The target is a Uma2 family endonuclease from Prosthecobacter sp., or possibly one domain of it. Its site combines helix, strand and loop, with hydrophobic side chains beside charged and polar ones.

Target sequence: MVATASIAELPLARITCEKYHALIQSGAFTEDDRLELINGYLVQKMSIGPNHAGAVKALNFLLNRRLGDRAIVAVQDPITINEYSEPEPDIVIARFRDDFYRQSHPGPGDVILVIEVADSSLSYDLTAKIPLYAAAGIPEAWLVNLNARQMTVFRQPEGAAYTQSEVFKDGDTVAVPGFADVTLRMDELGI

The starting binder is a helical miniprotein of 64 residues: DLSAVELAEMLLNIIFQGSPKMRRKVFRLVRDLMREAGEEDREEIKEIVERYRDYFEDDKFFER

Predicted structure:
């Protein structure tokens, strides 16, 4: 367990999304710096290896094919959770909009599903990002654990936790919430 | 619009979780801000930097 609680104990002011956007617009940081805003704190994301990138590519390919124009699949793009959080999930399935969210990032009500793919980031995803999504009321989150070769589906958000979880592993099939015909086999994700 | 002081506080937020390369970038940016700031802002930024120094094991990041 790391760090978000430990950082909150330091004398650091929390950063709003508004100020974070101003920091980015200043040009001091670029997309190559790989920052995201979590509960008012700027977090530099870990480097992405080929196994992680491959799983994200597979998800992107399969989900776009199987969803078509019924939803928008976003890859490592921001969602605006609240005044203090703008994470960049590996995959978001968002409600379809004709503008493709060009006016503003998806908010919690736009998000059907968030998927995080973990190789070296498992603890961070479990302790910071999954609770953040639950607190935002996002109805379902998936955590793909590449090292353990399994996926956890989190459902029924209540406060900062999901009250249901189910583990999927070799031989299992999962469906995208709201789209019973859009399924993924675990072996298609490299599990 | 961010003031020089607000920007310094935000930059210091990153140091706790950043890579060594990110920390060096942040330190450089804070020094540049102090150099360009008016006297009052510079003193305030300096106080902010000093307030956080004791939470780092290595003072090299805050060397002059």
């Amino acid at each position: 367990m790391v760090a978000t609680a430990s950082i909150a104990e330091l004398p650091l002011a929390r950063i709003t999304c508004e100020k974070y956007h101003a920091l980015i617009q200043s040009g001091a940081f670029t997309e190559d710096d790989r920052l995201e805003l979590i509960n008012g704190y700027l977090v530099q994301k870990m480097s992405i290896g080929p196994n992680h990138a491959g799983a994200v590519k597979a998800l992107n390919f399969l989900l776009n094919r199987r969803l078509g124009d019924r939803a928008i699949v976003a890859v490592q793009d921001p969602i605006t959770i609240n005044e203090y959080s703008e994470p960049e999930p590996d995959i978001v399935i968002a409600r379809f909009r004709d503008d493709f969210y060009r006016q503003s990032h998806p908010g919690p009500g736009d998000v059907i599903l968030v998927i995080e793919v973990a190789d070296s980031s498992l603890s961070y995803d479990l302790t910071a990002k999954i609770p953040l999504y639950a607190a935002a009321g996002i109805p379902e989150a998936w955590l793909v654990n590449l090292n353990a070769r399994q996926m956890t589906v989190f459902r029924q958000p209540e406060g900062a936790a999901y009250t249901q979880s189910e583990v999927f592993k070799d031989g299992d099939t999962v469906a995208v919430p709201g789209f019973a015909d859009v399924t993924l086999r675990m072996d298609e994700l490299g599990i | 619009d961010l003031s020089a002081v607000e920007l310094a506080e935000m930059l210091l937020n990153i140091i706790f979780q950043g890579s060594p390369k990110m920390r060096r970038k942040v330190f450089r940016l804070v020094r540049d801000l102090m150099r360009e700031a008016g006297e009052e802002d510079r003193e305030e930024i300096k106080e902010i930097v000093e307030r956080y120094r004791d939470y780092f094991e290595d003072d090299k990041f805050f060397e002059r």

The structures and effects on binding described here are a model's predictions, not measurements. Each round makes replacements in the working design, the best binder so far, and is compared with it. Residues belong to the binder unless labelled as the target's.

## Round 1

Q: What does Tyr55Phe do in helix 3?

A: It scores about level and is not kept. Tyr55 rests against target Leu10 and Pro11, while Phe reaches only Leu10. The hydroxyl and the proline contact appear dispensable.

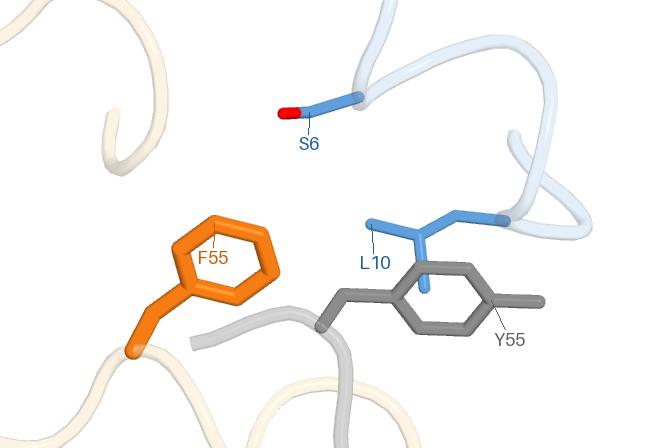
Tyr55Phe near target Ser6 and Leu10, with the old side chain gray, the new one orange and target residues blue. Dashes in these pictures mark polar contacts in a single prediction; some don't hold up in repeat predictions, and the text doesn't count them.

## Round 2

Q: How does Phe16Pro/Gln17Asn/Glu39Asp fare?

A: It is superior by the score and becomes the working design. In helix 1, Pro16 gives up the phenylalanine's packing on target Leu10 and Leu12. Asn17 loses target Ile7, keeps Val43 and adds a hydrogen bond between its backbone and that of target Gln44. Asn13 also gains a bond to the backbone of target Gly40, while position 39 stays off the interface. Closer pairing with the target's backbone may explain the gain, but no single replacement can be credited.

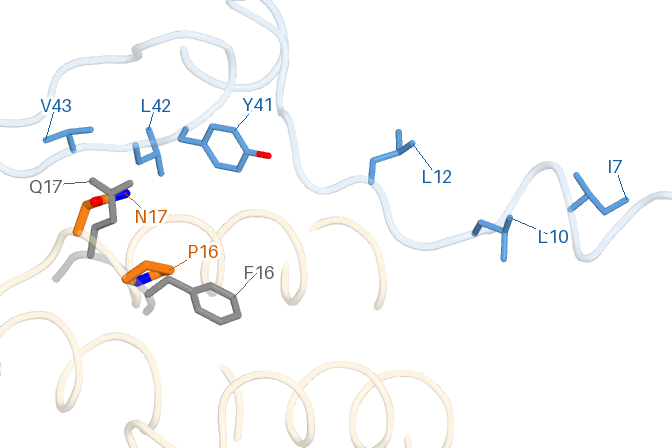
Gln17Asn and Phe16Pro with target Ile7, Leu10, Leu12 and Tyr41 to Val43.

## Round 3

Q: What follows from Glu9Gly/Asn17Asp in helix 1?

A: The pair scores below the working design and is dropped. Glu9 only grazes target Leu12 and Ala13, and Gly makes no lasting contact. Asp17 loses target Val43 and Gln44, the binder shifts, and Asn13 lets go of target Gly40 and Leu42. Glycine may loosen the helix, or a charge may sit poorly beside the valine.

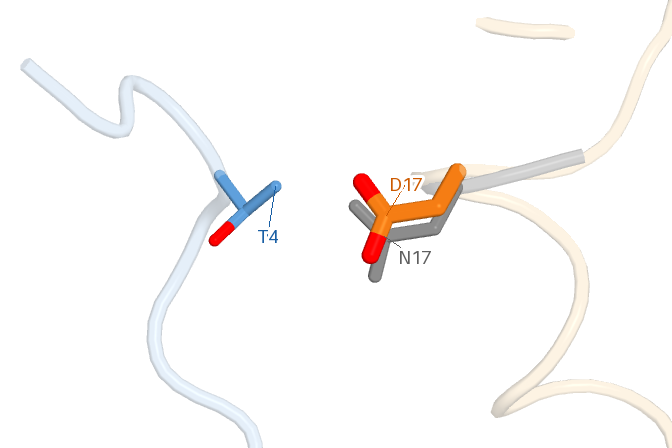
Asn17Asp with target Thr4, the old binder overlaid on the new pose.

## Round 4

Q: What happens with Leu2Glu/Leu11Ile/Ser19Ile?

A: It is far inferior by the score and is discarded. The model cannot place it reliably, so there are no new contacts to read. Beforehand, Leu2 has no steady partner, Leu11 lies against target Leu23 and Phe29, and Ser19, in a loop, hydrogen-bonds to target Gln44. Isoleucine lacks serine's hydroxyl, making position 19 a plausible but unproven cause.

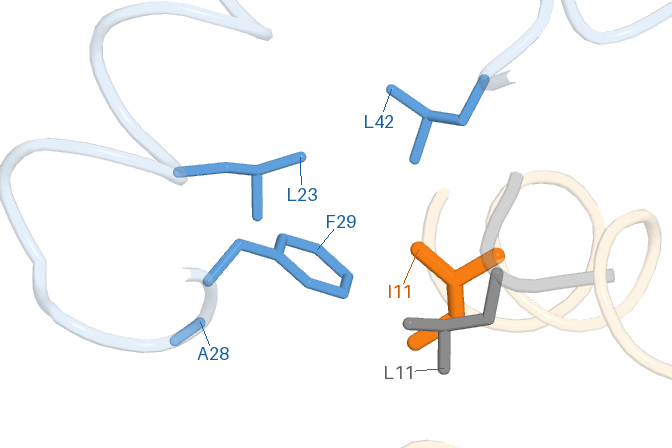
Leu11Ile with target Leu23, Ala28, Phe29 and Leu42.

## Round 5

Q: How does Asn17Lys compare?

A: It scores below the working design, so Asn stays. Lysine loses both the packing on target Val43 and the backbone bond to target Gln44, and Lys25 loses its bond to target Ala28. Taken with round 3, this suggests that a compact, neutral side chain suits the spot better than either charge.

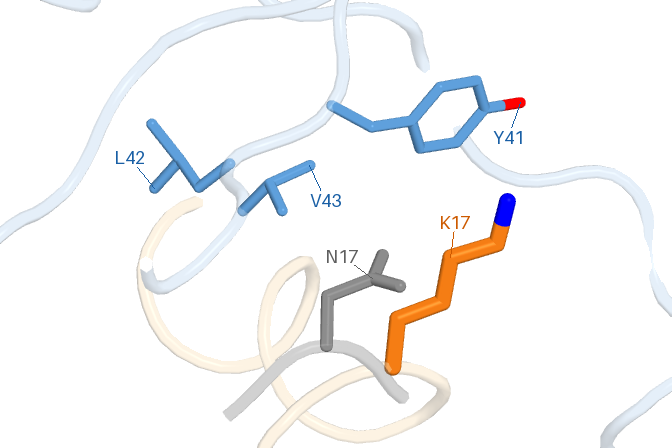
Asn17Lys beside target Tyr41, Leu42 and Val43.

## Round 6

Q: What comes of Leu11Val in helix 1?

A: This replacement scores above the working design and is carried forward. Leucine touches target Leu23 and Phe29, whereas the shorter valine touches only Phe29. The contacts alone do not explain the gain.

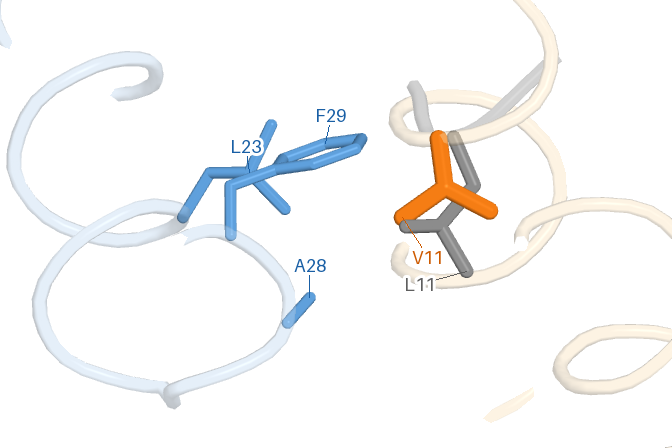
Leu11Val with target Leu23, Ala28 and Phe29.

## Round 7

Q: What is the effect of Met10Phe/Asn13Leu in helix 1?

A: The variant scores far below the working design and is set aside. Phe10 keeps target Ile15 and Leu23 and trades Lys19 for Leu42. Asn13 hydrogen-bonds to the backbone of target Ala13, Gly40 and Leu42, which leucine's side chain cannot do, and Leu13 meets only target Leu12. The pose moves and Asn17 loses its hold. The missing polar bonds, the bulky ring or both could be responsible.

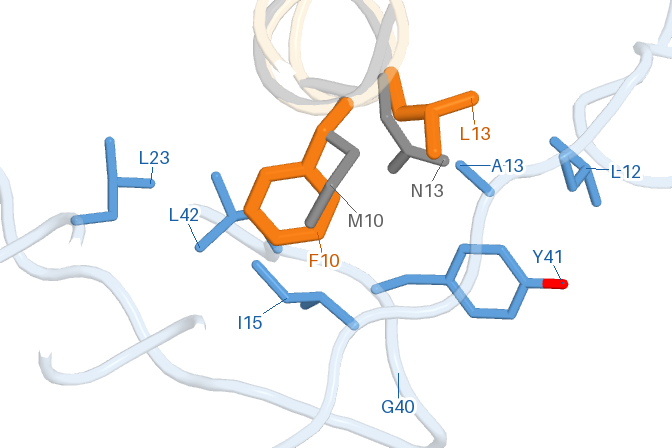
Met10Phe and Asn13Leu with target Leu12, Ala13, Ile15, Leu23 and Gly40 to Leu42.

## Round 8

Q: What does Glu63Asp do near the binder's C-terminus?

A: The score is essentially unchanged, and Glu stays. Neither acid contacts the target steadily, so shortening this loop residue while keeping its charge probably matters little.

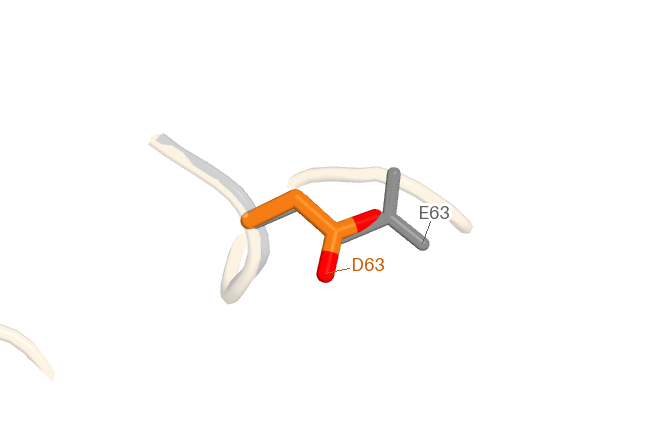
Glu63Asp, with no target residue close enough to draw.

## Round 9

Q: How does Ile15Ala/Lys60Gly turn out?

A: Inferior by the score, it is not adopted. Neither position, in helix 1 and a loop respectively, has a steady target contact before or after. Yet Ile14 loses target Val43 and Gln44, and Asn13 loses target Gly40, although Leu2 and Lys25 gain packing. The effect seems indirect, perhaps through the binder's own fold.

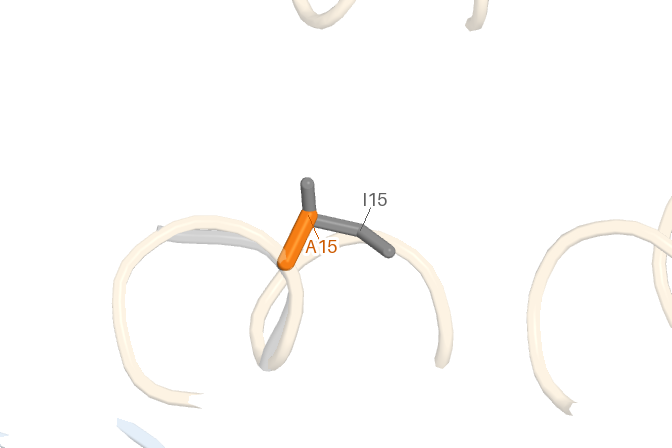
Ile15Ala, with no target residue close enough to draw.

## Round 10

Q: What results from Met10Ala/Met22Leu?

A: The pair is superior by the score and becomes the working design. Ala10 keeps only target Ile15, giving up Lys19 and Leu23. In helix 2, Leu22 retains target Phe29, Asp33 and Gln44 and adds Leu35.

The binder settles differently, with Leu2 on target Ile15, Glu6 on target Ala13 and Leu7 on target Lys19. Val11 leaves target Phe29, and Asn13 leaves target Ile15 and Gly40. A small residue at 10 may permit this seating while leucine fills the hydrophobic patch, but their shares cannot be separated.

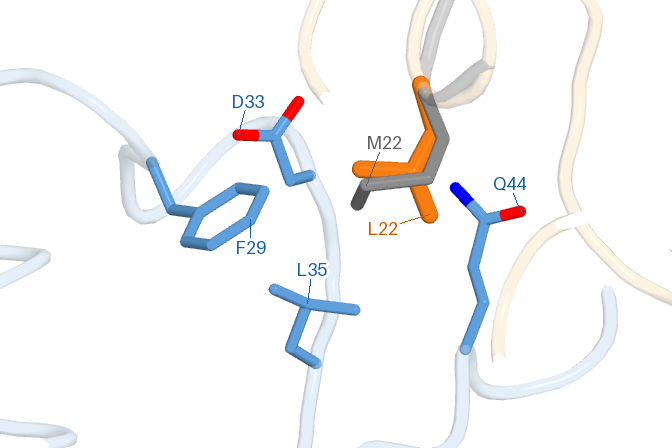
Met22Leu among target Phe29, Asp33, Leu35 and Gln44.

## Round 11

Q: What does Ile14Ala/Leu22Met/Glu47Ala bring?

A: It scores below the working design and is rejected. Ala14 still meets target Leu42, Met22 keeps all of leucine's partners, and position 47 in helix 3 stays clear of the target. The pose shifts, however, undoing the recent contacts of Leu2, Glu6 and Leu7. Alanine's smaller surface or methionine's flexibility may hold that seating less well.

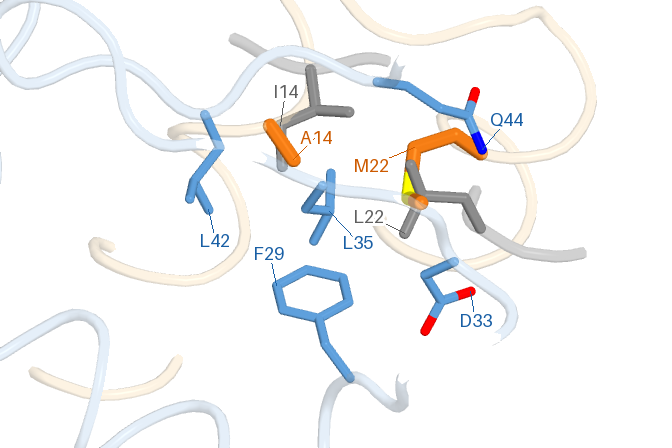
Leu22Met and Ile14Ala with target Phe29, Asp33, Leu35, Leu42 and Gln44.

## Round 12

Q: How does Leu2Trp/Ala10Glu/Val26Trp perform?

A: By the score it is far inferior, and it is dropped. No trustworthy arrangement emerges. In the working design, Leu2 and Ala10 lie against target Ile15, and Val26 against target Phe29. Two large rings and an acid could crowd or mismatch these hydrophobic spots, though the culprit is unknown.

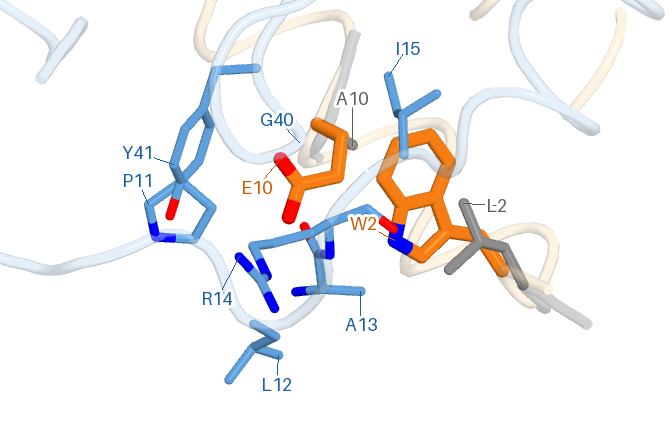
Leu2Trp and Ala10Glu overlaid on the earlier pose, near target Pro11 to Ile15, Gly40 and Tyr41.

## Round 13

Q: What changes with Leu7Glu in helix 1?

A: It roughly ties with the working design, which keeps Leu. Glutamate preserves the packing on target Lys19 and adds a salt bridge to it, while Ile14 picks up target Val43. The cost of pulling charges out of water may offset the new attraction.

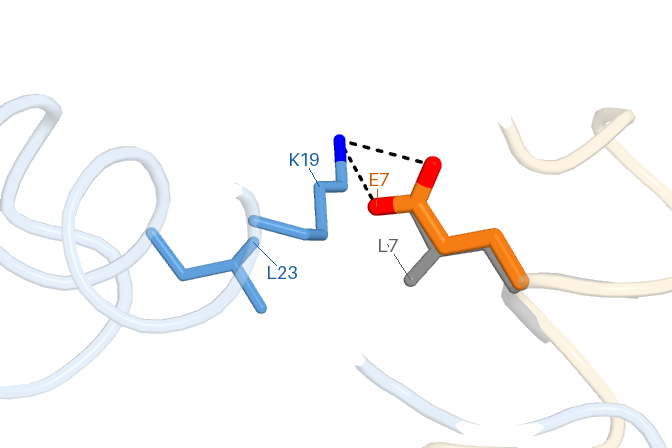
Leu7Glu with target Lys19 and Leu23.

## Round 14

Q: What about Leu22Met/Val26Ile in helix 2?

A: This pair scores far below the working design and is not kept. Met22 holds target Asp33, Leu35 and Gln44 but loses Phe29, which Ile26 still touches. Lys25 loses its hydrogen bond to target Thr30. Since Met22 keeps that ring contact alongside Val26 in round 11, the larger isoleucine may be disturbing the fit.

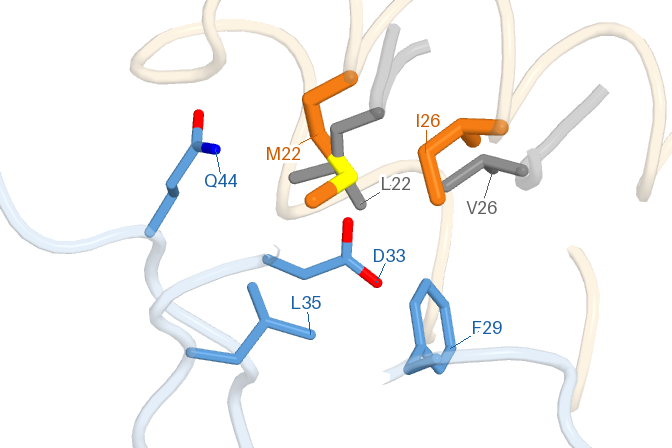
Leu22Met and Val26Ile with target Phe29, Asp33, Leu35 and Gln44.

## Round 15

Q: What is the result of Ile14Ala/Met34Leu/Glu63Asp?

A: It is inferior by the score, and the working design stands. Ala14 keeps target Leu42 and adds Phe29, while positions 34 and 63 stay off the interface. The binder shifts, and Leu2, Glu6 and Leu7 lose the same partners as in round 11. That points to the shared Ile14Ala, although it is never tested alone.

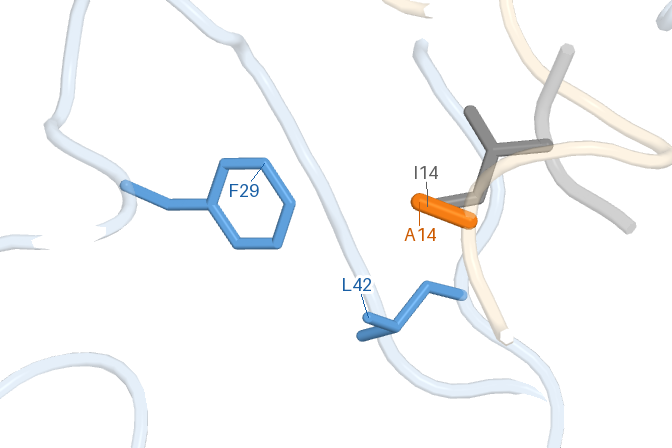
Ile14Ala with target Phe29 and Leu42.

## The final design

The best design comes from round 10 and scores far above the start, with a confidently predicted interface. It carries Met10Ala/Leu11Val/Phe16Pro/Gln17Asn/Met22Leu/Glu39Asp.

Final sequence: DLSAVELAEAVLNIIPNGSPKLRRKVFRLVRDLMREAGDEDREEIKEIVERYRDYFEDDKFFER

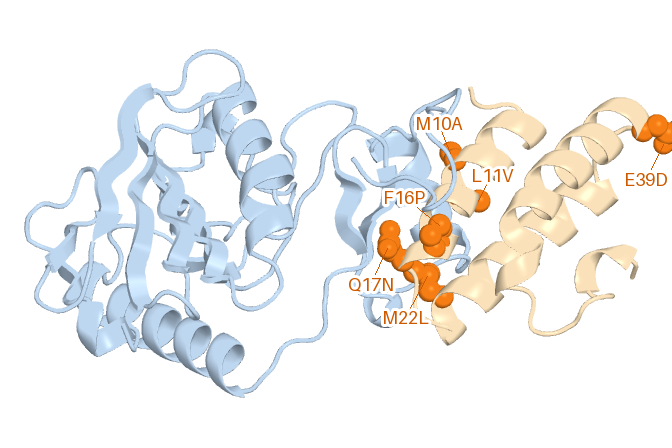
The final complex, with the target pale blue, the binder pale orange and side chains that differ from the start as orange spheres.

## What this target wants

The predictions favor moderately sized hydrophobic side chains, with Leu22, Val26 and Leu29 around target Phe29 and Ile14 on target Leu42. Leu2 and a small Ala10 cover target Ile15, and Val is preferred to Leu at 11. Position 7 accepts Leu or Glu against target Lys19.

Polar support comes from Ser19 bonding to target Gln44, and from Lys25 pairing with target Thr30 and Asp33. Asn13 and Asn17 look worth keeping, although their evidence comes from earlier poses and neither is among the final design's main contacts.

The predictions disfavor Lys at 17. More tentatively, because these replacements come in groups, they argue against Asp at 17, extra bulk at 2, 10 or 26, shrinking Ile14, returning to Met22 and making Asn13 or Ser19 hydrophobic.